The target is a nuclear receptor domain-containing protein from Mollusca.

Target sequence: MATDIVTAERPVNCKKSDAVCLVCGDRASGKHYGVLSCDGCRGFFKRSIRRNLDYVCKESGACVVDIARRNQCQACRFRKCLDMKMNKDGE

Starting antibody Fv, numbered sequentially along each chain: VH: QVQLVESGPGRVKPSQTLSLTCTVSGDSVSKSFVFNNWIRQPAGKELEWIGRIFSASLTDYNPSLKSRVTISVDRSKNEFSLTLNSVTAADTAVYFCGREEALENSYYWGQGTLVTVSS VL: AIQMTQSPSTLSASVGDRVTITCRASQDIYHLLAWYQQKPGKAPKLLIYDASKLQSGVPTRFSGSGSGTEFTLTISSLQPDDFASYYCQQTYSDYTFGRGTKVEIK

Computed backbone of the complex, before any changes:
């Protein structure tokens, strides 16, 4: 329940400043690859699928993906992108 | 054509370890956007997700089973496997393996294999 | 864990009927919901992903709608092949299934 994407009073008024990146919780700049996301996660996903990059987690595979830590594990970030259903068909 | 086939013993004794293997043909078991899943269904009951392995390295498990479950990949045999420890009669179910190709929106399922936990 | 409440448990219908099945999530899962069809003795078959996107090869009489916490699967004109069990699955976290809806011939 207690994530930045859960039940909280996330407004429906569709202001750009109210949208949250489903991957990392940063301010979303819009829908990218079919998913509300920030420019950072947009660029990361684009590089990951275009270059067919295969990332490895150096920890336990449960790294937190938030604004402060999203660059610490590319494997966990990419998995989160796919979990949120970012897809090349969404662009 | 990607195909998945479950294999393993049809019967396991209580307190023992259930081990199943899913053999993947037609493509590699591990690719950078592939999730390999295990689910199960007791007779007449709902589907239950057991867990998954992403890109042969990152695992996620159903919290209710996490202490007893391991999912792994054997790239040389093009297989992924399920190990469930300390089984009881409640673990009797049809077990399905599944392959999710996230970027392709492709989903493949095995035919299922019945595992009975009994003395 | 995210609970999925699926209704009805059983639905009796005739060929040609419009059938509606609902799932409610215990928390916001955005668009991250799938619908499966399952016939006895068979593996589940994916019908709908991302709440509303039709899987390749699935007849267009199937459609999905909803977001957030409430989701609907609709069969616009029930066919003989559609008598089966249907399950929703949230795909946001830990992949929770609903309890299923059995669609039976009236």
């Amino acid at each position: 329940m207690a994530t930045d994407i859960v039940t909280a009073e996330r407004p429906v008024n569709c202001k750009k400043s109210d949208a949250v990146c489903l991957v990392c919780g940063d301010r979303a700049s819009g829908k990218h690859y079919g998913v509300l996301s920030c420019d950072g996660c947009r660029g990361f996903f684009k590089r990951s699928i275009r270059r067919n990059l295969d990332y490895v987690c150096k920890e336990s595979g449960a790294c937190v993906v938030d604004i402060a830590r999203r660059n610490q594990c590319q494997a966990c970030r990419f998995r989160k992108c796919l979990d949120m259903k970012m897809n090349k068909d969404g662009e | 054509q990607v195909q998945l086939v479950e294999s393993g013993p049809g019967r396991v004794k209580p307190s023992q370890t259930l081990s199943l293997t899913c053999t993947v043909s037609g493509d590699s078991v591990s690719k950078s956007f592939v999730f390999n899943n295990w689910i199960r269904q007791p007779a007449g009951k709902e589907l239950e997700w057991i867990g998954r392995i992403f890109s042969a390295s990152l695992t996620d498990y159903n919290p209710s089973l996490k202490s007893r479950v391991t999912i792994s990949v054997d790239r040389s045999k093009n297989e992924f496997s399920l190990t469930l420890n300390s089984v009881t009669a409640a673990d009797t179910a049809v077990y399905f393996c599944g392959r999710e190709e996230a970027l392709e929106n492709s989903y493949y399922w095995g035919q299922g294999t019945l595992v009975t936990v009994s003395s | 864990a995210i609970q999925m409440t699926q209704s009805p448990s059983t639905l009796s219908a005739s060929v040609g009927d419009r059938v509606t099945i609902t799932c409610r999530a215990s928390q916001d899962i955005y668009h991250l919901l799938a619908w499966y069809q399952q016939k006895p003795g068979k593996a589940p078959k994916l019908l709908i992903y991302d709440a509303s996107k039709l899987q390749s090869g699935v007849p267009t009489r199937f459609s999905g709608s909803g977001s957030g916490t409430e989701f609907t699967l609709t069969i616009s004109s029930l066919q003989p092949d559609d008598f089966a069990s249907y399950y929703c699955q949230q795909t946001y976290s830990d992949y929770t299934f609903g309890r299923g809806t059995k669609v039976e011939i009236k």

All structures and binding changes described here are computational predictions, not experimental observations.

## Heavy-chain S32Y

Heavy-chain S32, in CDR-H1, hydrogen-bonds to target N52 and rests against D54. According to the structural model, S32Y increases binding, and the mutation is carried forward. The tyrosine keeps both contacts and also lies against target I49, N52, L53 and F78. Its ring probably helps by covering nonpolar surface that serine cannot reach.

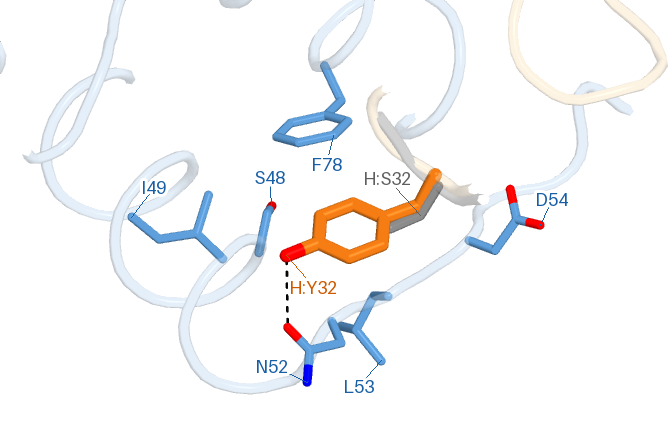
Heavy-chain S32Y beside target I49, N52, L53, D54 and F78, with the old side chain gray, the new one orange and target residues blue. Here and below, any dashes link polar atoms that lie close in one sampled model; the text goes by what most predictions agree on, which may be fewer bonds.

## Heavy-chain L58M

Heavy-chain L58, in CDR-H2, sits against target C57, A75, C76 and R79. Relative to the best design so far, L58M seems to leave predicted complex formation about the same, so leucine stays. Methionine keeps these contacts and adds target G61, while heavy-chain R75 loses a salt bridge to target D54. The site apparently accepts another flexible, nonpolar side chain.

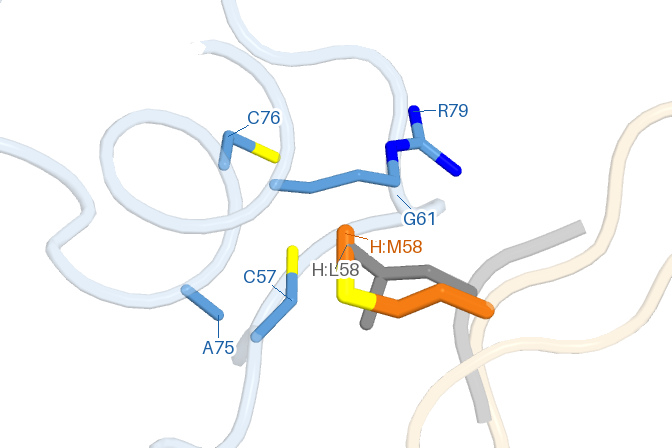
Heavy-chain L58M with target C57, G61, A75, C76 and R79.

## Heavy-chain F33Y/S55K

Heavy-chain F33, in CDR-H1, only grazes target L82, while S55, in CDR-H2, hydrogen-bonds to target D54. The F33Y/S55K variant is predicted to associate far less readily than the best design so far. The lysine forms a salt bridge with target D54 and a hydrogen bond to the Y55 backbone, but heavy-chain Y32 loses contact with target L53 and D54. That lost packing may outweigh the new bonds, though neither mutation can be blamed alone.

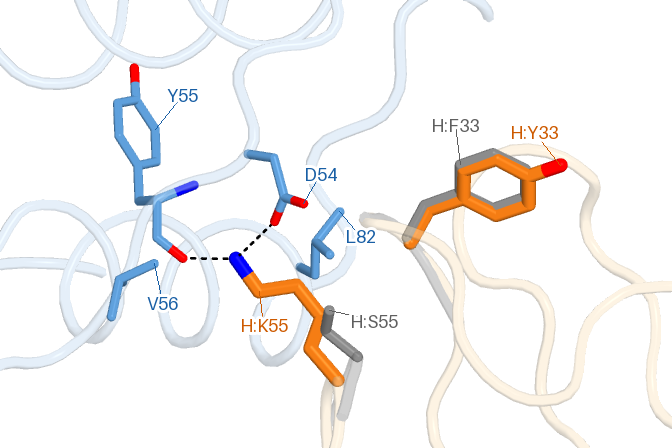
Heavy-chain F33Y/S55K with target D54, Y55, V56 and L82.

## Light-chain T91D

Light-chain T91, in CDR-L3, makes marginal contact with target D83 and K85. In the model, T91D greatly decreases binding. The aspartate lies against target K85 and forms a salt bridge with it, so the contacts do not explain the loss. One possibility is the cost of stripping water from a carboxylate near the acidic target D83.

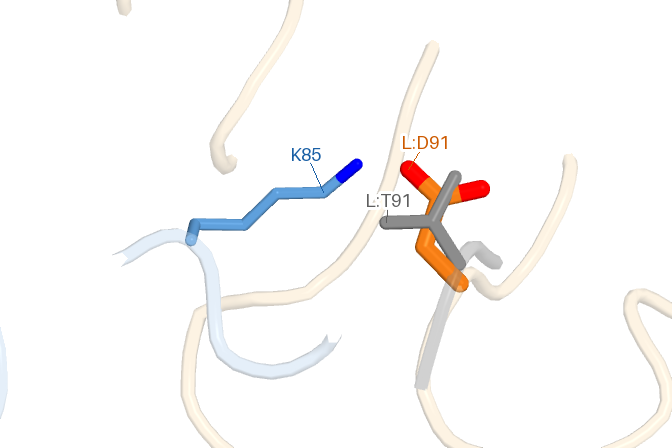
Light-chain T91D beside target K85.

## Light-chain Y92F

Light-chain Y92, also in CDR-L3, leans on target M84. Compared with the best design so far, Y92F appears to leave computed complex formation unaffected, and tyrosine is retained. Phenylalanine makes the same contact, which suggests that the hydroxyl contributes little.

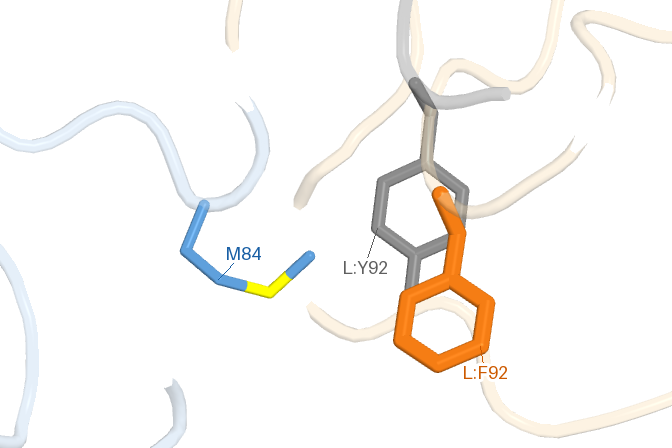
Light-chain Y92F beside target M84.

## Heavy-chain L58H

Histidine replaces the heavy-chain leucine that covers target C57, A75, C76 and R79. The L58H variant is expected to associate much less readily than the best design so far. Histidine hydrogen-bonds to target R79 and the G61 backbone but gives up C57, A75 and C76. Polar bonds seem a poor exchange for this nonpolar packing.

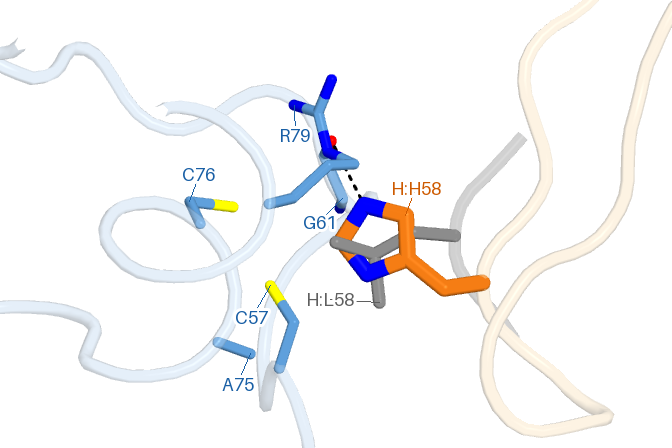
Heavy-chain L58H among target C57, G61, A75, C76 and R79.

## Heavy-chain F54Q

Heavy-chain F54, in CDR-H2, lies against F78, R79 and L82 on a target helix. According to the model, F54Q sharply decreases binding. Glutamine offers only a hydrogen bond to target R79. Heavy-chain Y32 also loses target N52, and heavy-chain L58 loses target C57, so the ring probably both covers the helix and steadies neighboring contacts.

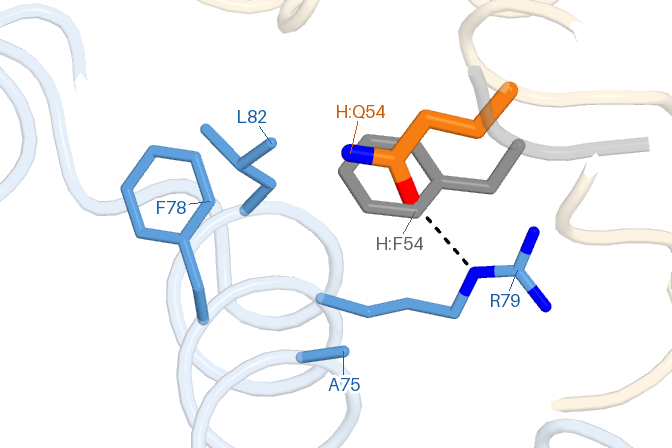
Heavy-chain F54Q with target A75, F78, R79 and L82.

## Heavy-chain F33H/light-chain D94L

Heavy-chain F33 brushes target L82, and light-chain D94, in CDR-L3, has no persistent target contact. Relative to the best design so far, F33H/D94L is predicted to favor complex formation, and both mutations are carried forward alongside S32Y. Neither new residue gains a contact, and the salt bridge from heavy-chain R75 to target D54 is lost. The contacts do not explain the gain, and it cannot be assigned to either mutation.

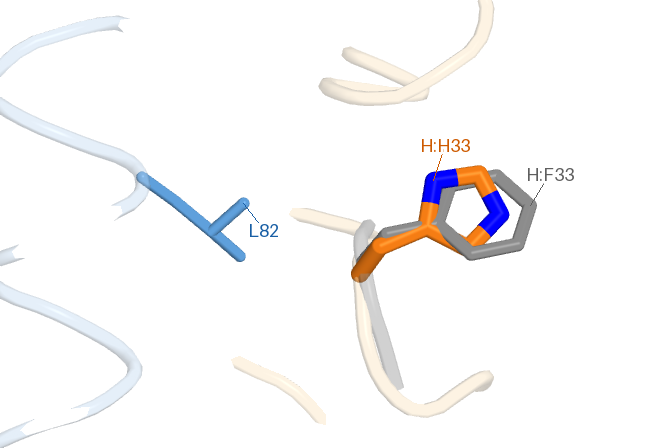
Heavy-chain F33H beside target L82.

## Heavy-chain A102I

Heavy-chain A102, in CDR-H3, touches target L82 and hydrogen-bonds through its backbone to target N87. The A102I variant is computed to associate less readily than the best design so far. Isoleucine keeps both interactions and also reaches target K85. The contacts give no clear cause, although a bulky, branched side chain may fit this loop less comfortably.

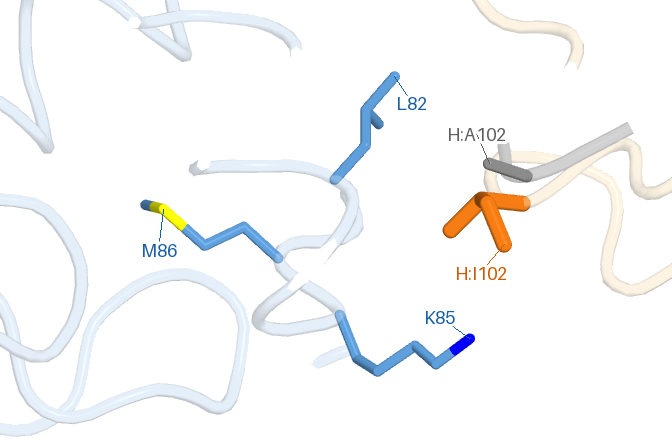
Heavy-chain A102I with target L82, K85 and M86.

## Heavy-chain F35L/R52S

Heavy-chain F35, in CDR-H1, rests on target R79 and L82. Heavy-chain R52, in CDR-H2, forms a salt bridge with target D83 while lying near the positive R79. Against the best design so far, F35L/R52S seems to strongly disfavor the modelled complex. Leucine retains only target R79, and serine makes no lasting contact. The lost packing and charge pairing may both matter, and a salt bridge gained between heavy-chain E100 and target K85 does not compensate.

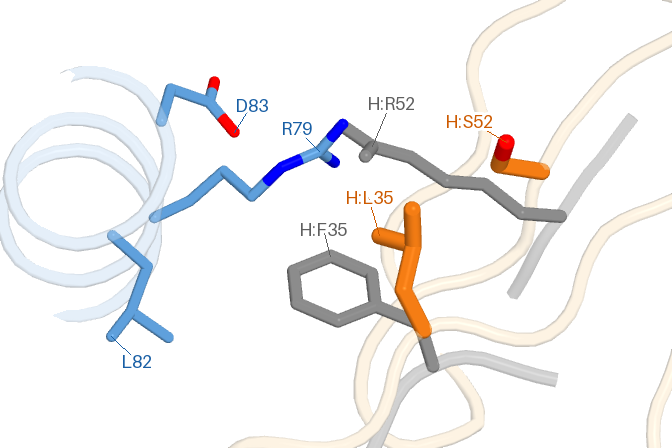
Heavy-chain F35L/R52S with target R79, L82 and D83.

## Heavy-chain R52Y

Here heavy-chain R52, the partner of target D83, changes alone. The R52Y variant is predicted to associate less readily than the best design so far. Tyrosine lies against target R79 and hydrogen-bonds to D83. Several polar contacts form elsewhere, but heavy-chain D60 loses its salt bridge to target R79. The two lost salt bridges appear to be worth more than the new contacts and the relief of charge repulsion.

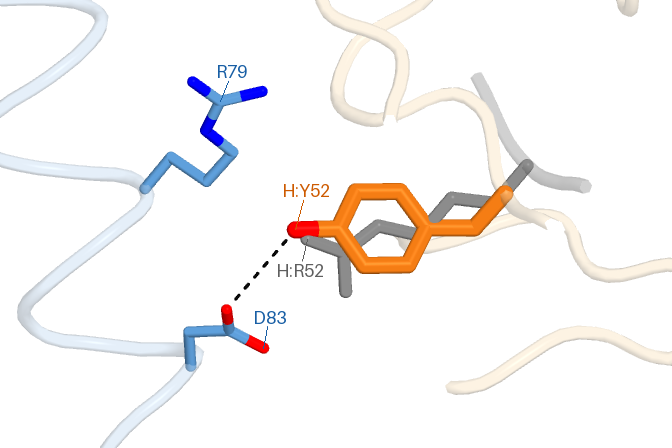
Heavy-chain R52Y with target R79 and D83.

## Heavy-chain R52L/light-chain Y30K

This variant replaces both heavy-chain R52, paired with target D83, and light-chain Y30, which contacts target L22 from CDR-L1. The structural model indicates that R52L/Y30K greatly decreases binding. Lysine still touches target L22, whereas leucine only skims R79 and loses D83. Although salt bridges form elsewhere, losing the one to D83 is a plausible cause, consistent with R52Y. A contribution from Y30K cannot be excluded.

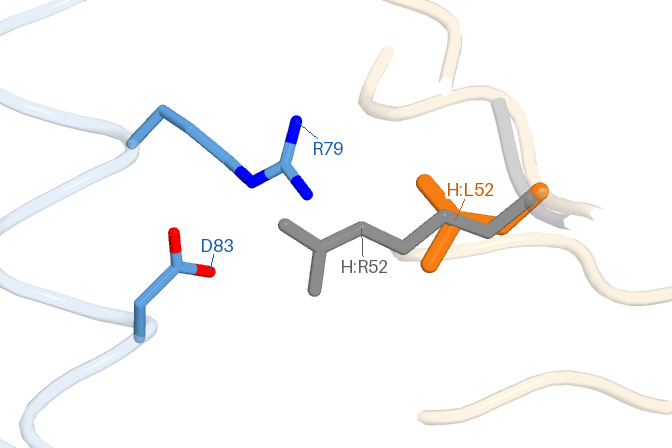
Heavy-chain R52L with target R79 and D83.

## Heavy-chain F54A/N105P

Heavy-chain F54 covers target F78, R79 and L82, while N105, in CDR-H3, now only brushes target N87 and D89. Relative to the best design so far, F54A/N105P is predicted to strongly disfavor complex formation. Alanine scarcely reaches target R79, and proline grazes D89. Heavy-chain L58, A102 and L103 lose contacts with target C76, N87 and L82, respectively. Removing the ring probably hurts, as in F54Q, though proline may also distort CDR-H3.

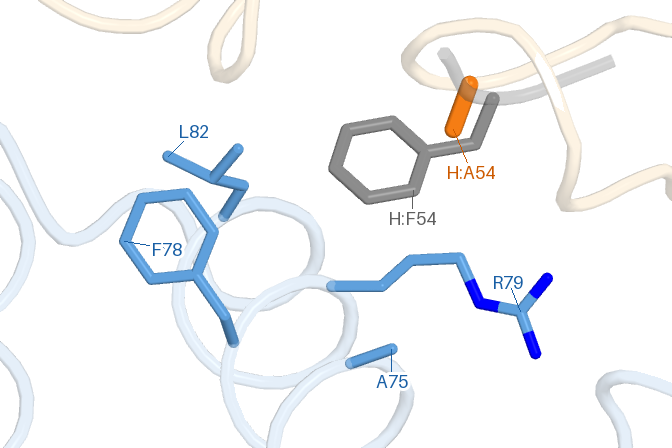
Heavy-chain F54A with target A75, F78, R79 and L82.

## Heavy-chain Y32K

Heavy-chain Y32 hydrogen-bonds to target N52 and spreads over N52, L53, D54 and F78. The Y32K variant is expected to associate less readily than the best design so far. Lysine bonds to the target N52 backbone and packs only against D54. Heavy-chain H33 picks up target L53 and F78, while heavy-chain S55 loses its bond to target D54. Like serine, lysine probably lacks the broad face that suits this patch.

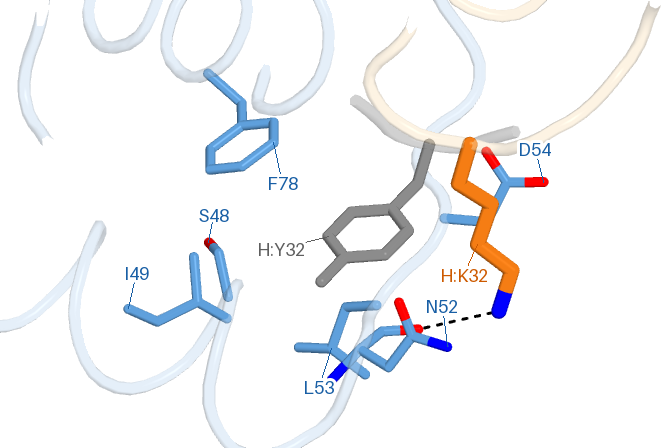
Heavy-chain Y32K with target I49, N52, L53, D54 and F78.

## Light-chain Y30V

Light-chain Y30 rests on L22 in a target loop. According to the model, Y30V leaves binding essentially unchanged, and it is not adopted. Valine maintains the contact, although heavy-chain A102 loses its backbone bond to target N87. An aromatic ring seems unnecessary here.

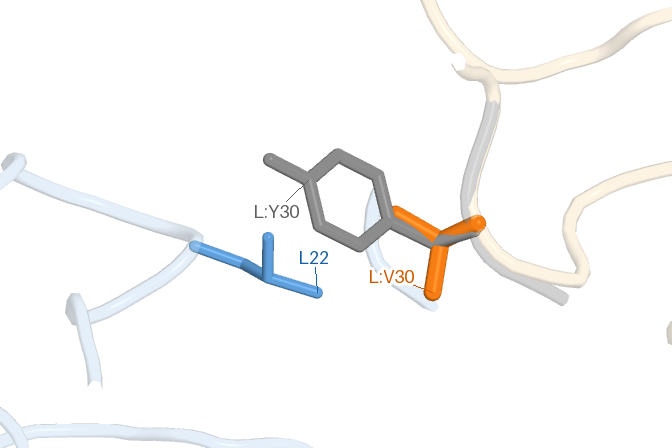
Light-chain Y30V beside target L22.

## Heavy-chain L58R

Arginine takes the place of heavy-chain L58, which contacts target C57, A75, C76 and R79. Compared with the best design so far, L58R seems to strongly disfavor the predicted complex. Like histidine, arginine bonds to the target G61 backbone and abandons C57, A75 and C76. It also brings positive charge close to target R79, and heavy-chain A102 and L103 lose their bonds to target N87. Lost nonpolar packing is the likely shared cause, perhaps compounded here by repulsion.

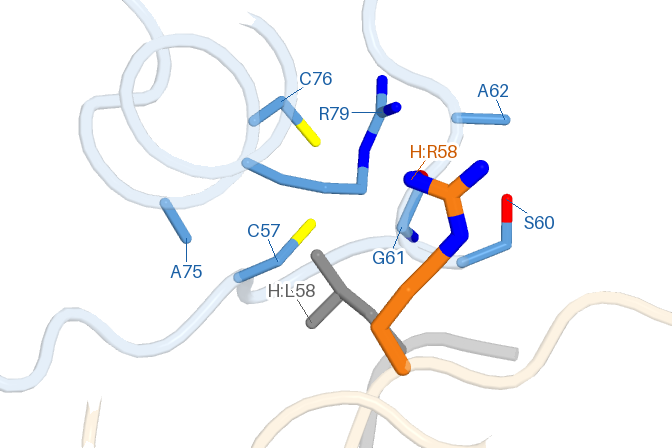
Heavy-chain L58R among target C57, G61, A75, C76 and R79.

## The resulting design

The best design overall combines heavy-chain S32Y/F33H with light-chain D94L, and it is predicted to bind far better than the starting antibody.

Final sequence: VH: QVQLVESGPGRVKPSQTLSLTCTVSGDSVSKYHVFNNWIRQPAGKELEWIGRIFSASLTDYNPSLKSRVTISVDRSKNEFSLTLNSVTAADTAVYFCGREEALENSYYWGQGTLVTVSS VL: AIQMTQSPSTLSASVGDRVTITCRASQDIYHLLAWYQQKPGKAPKLLIYDASKLQSGVPTRFSGSGSGTEFTLTISSLQPDDFASYYCQQTYSLYTFGRGTKVEIK

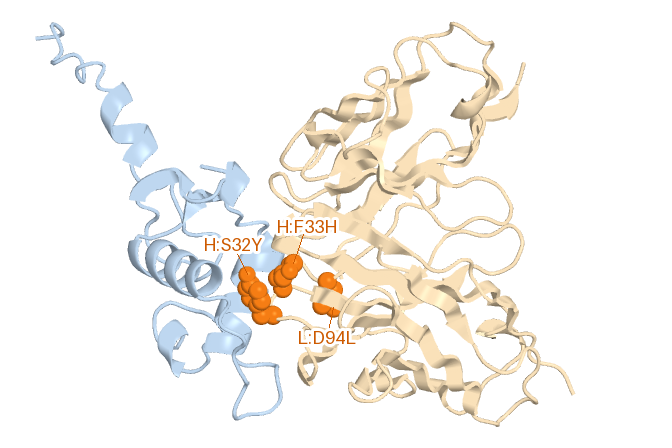
The final complex, with the target pale blue, the antibody pale orange and side chains that differ from the start as orange spheres.

The predictions favor nonpolar coverage of the target helix from A75 to L82 and of the adjoining loop. On the heavy chain, that means tyrosine at 32, phenylalanine at 54, and leucine or methionine at 58, probably supported by F35. They also favor keeping the salt bridges from heavy-chain R52 to target D83 and from heavy-chain D60 to target R79. In CDR-H3, the small A102 is preferred to isoleucine, and both it and L103 contact target L82 and bond through their backbones to N87.

Light-chain positions 30 and 92 are more permissive, accepting valine and phenylalanine, respectively. The predictions argue against aspartate at light-chain 91, lysine at heavy-chain 32, and polar or charged replacements at heavy-chain 54 and 58, where new hydrogen bonds do not appear to repay the packing lost.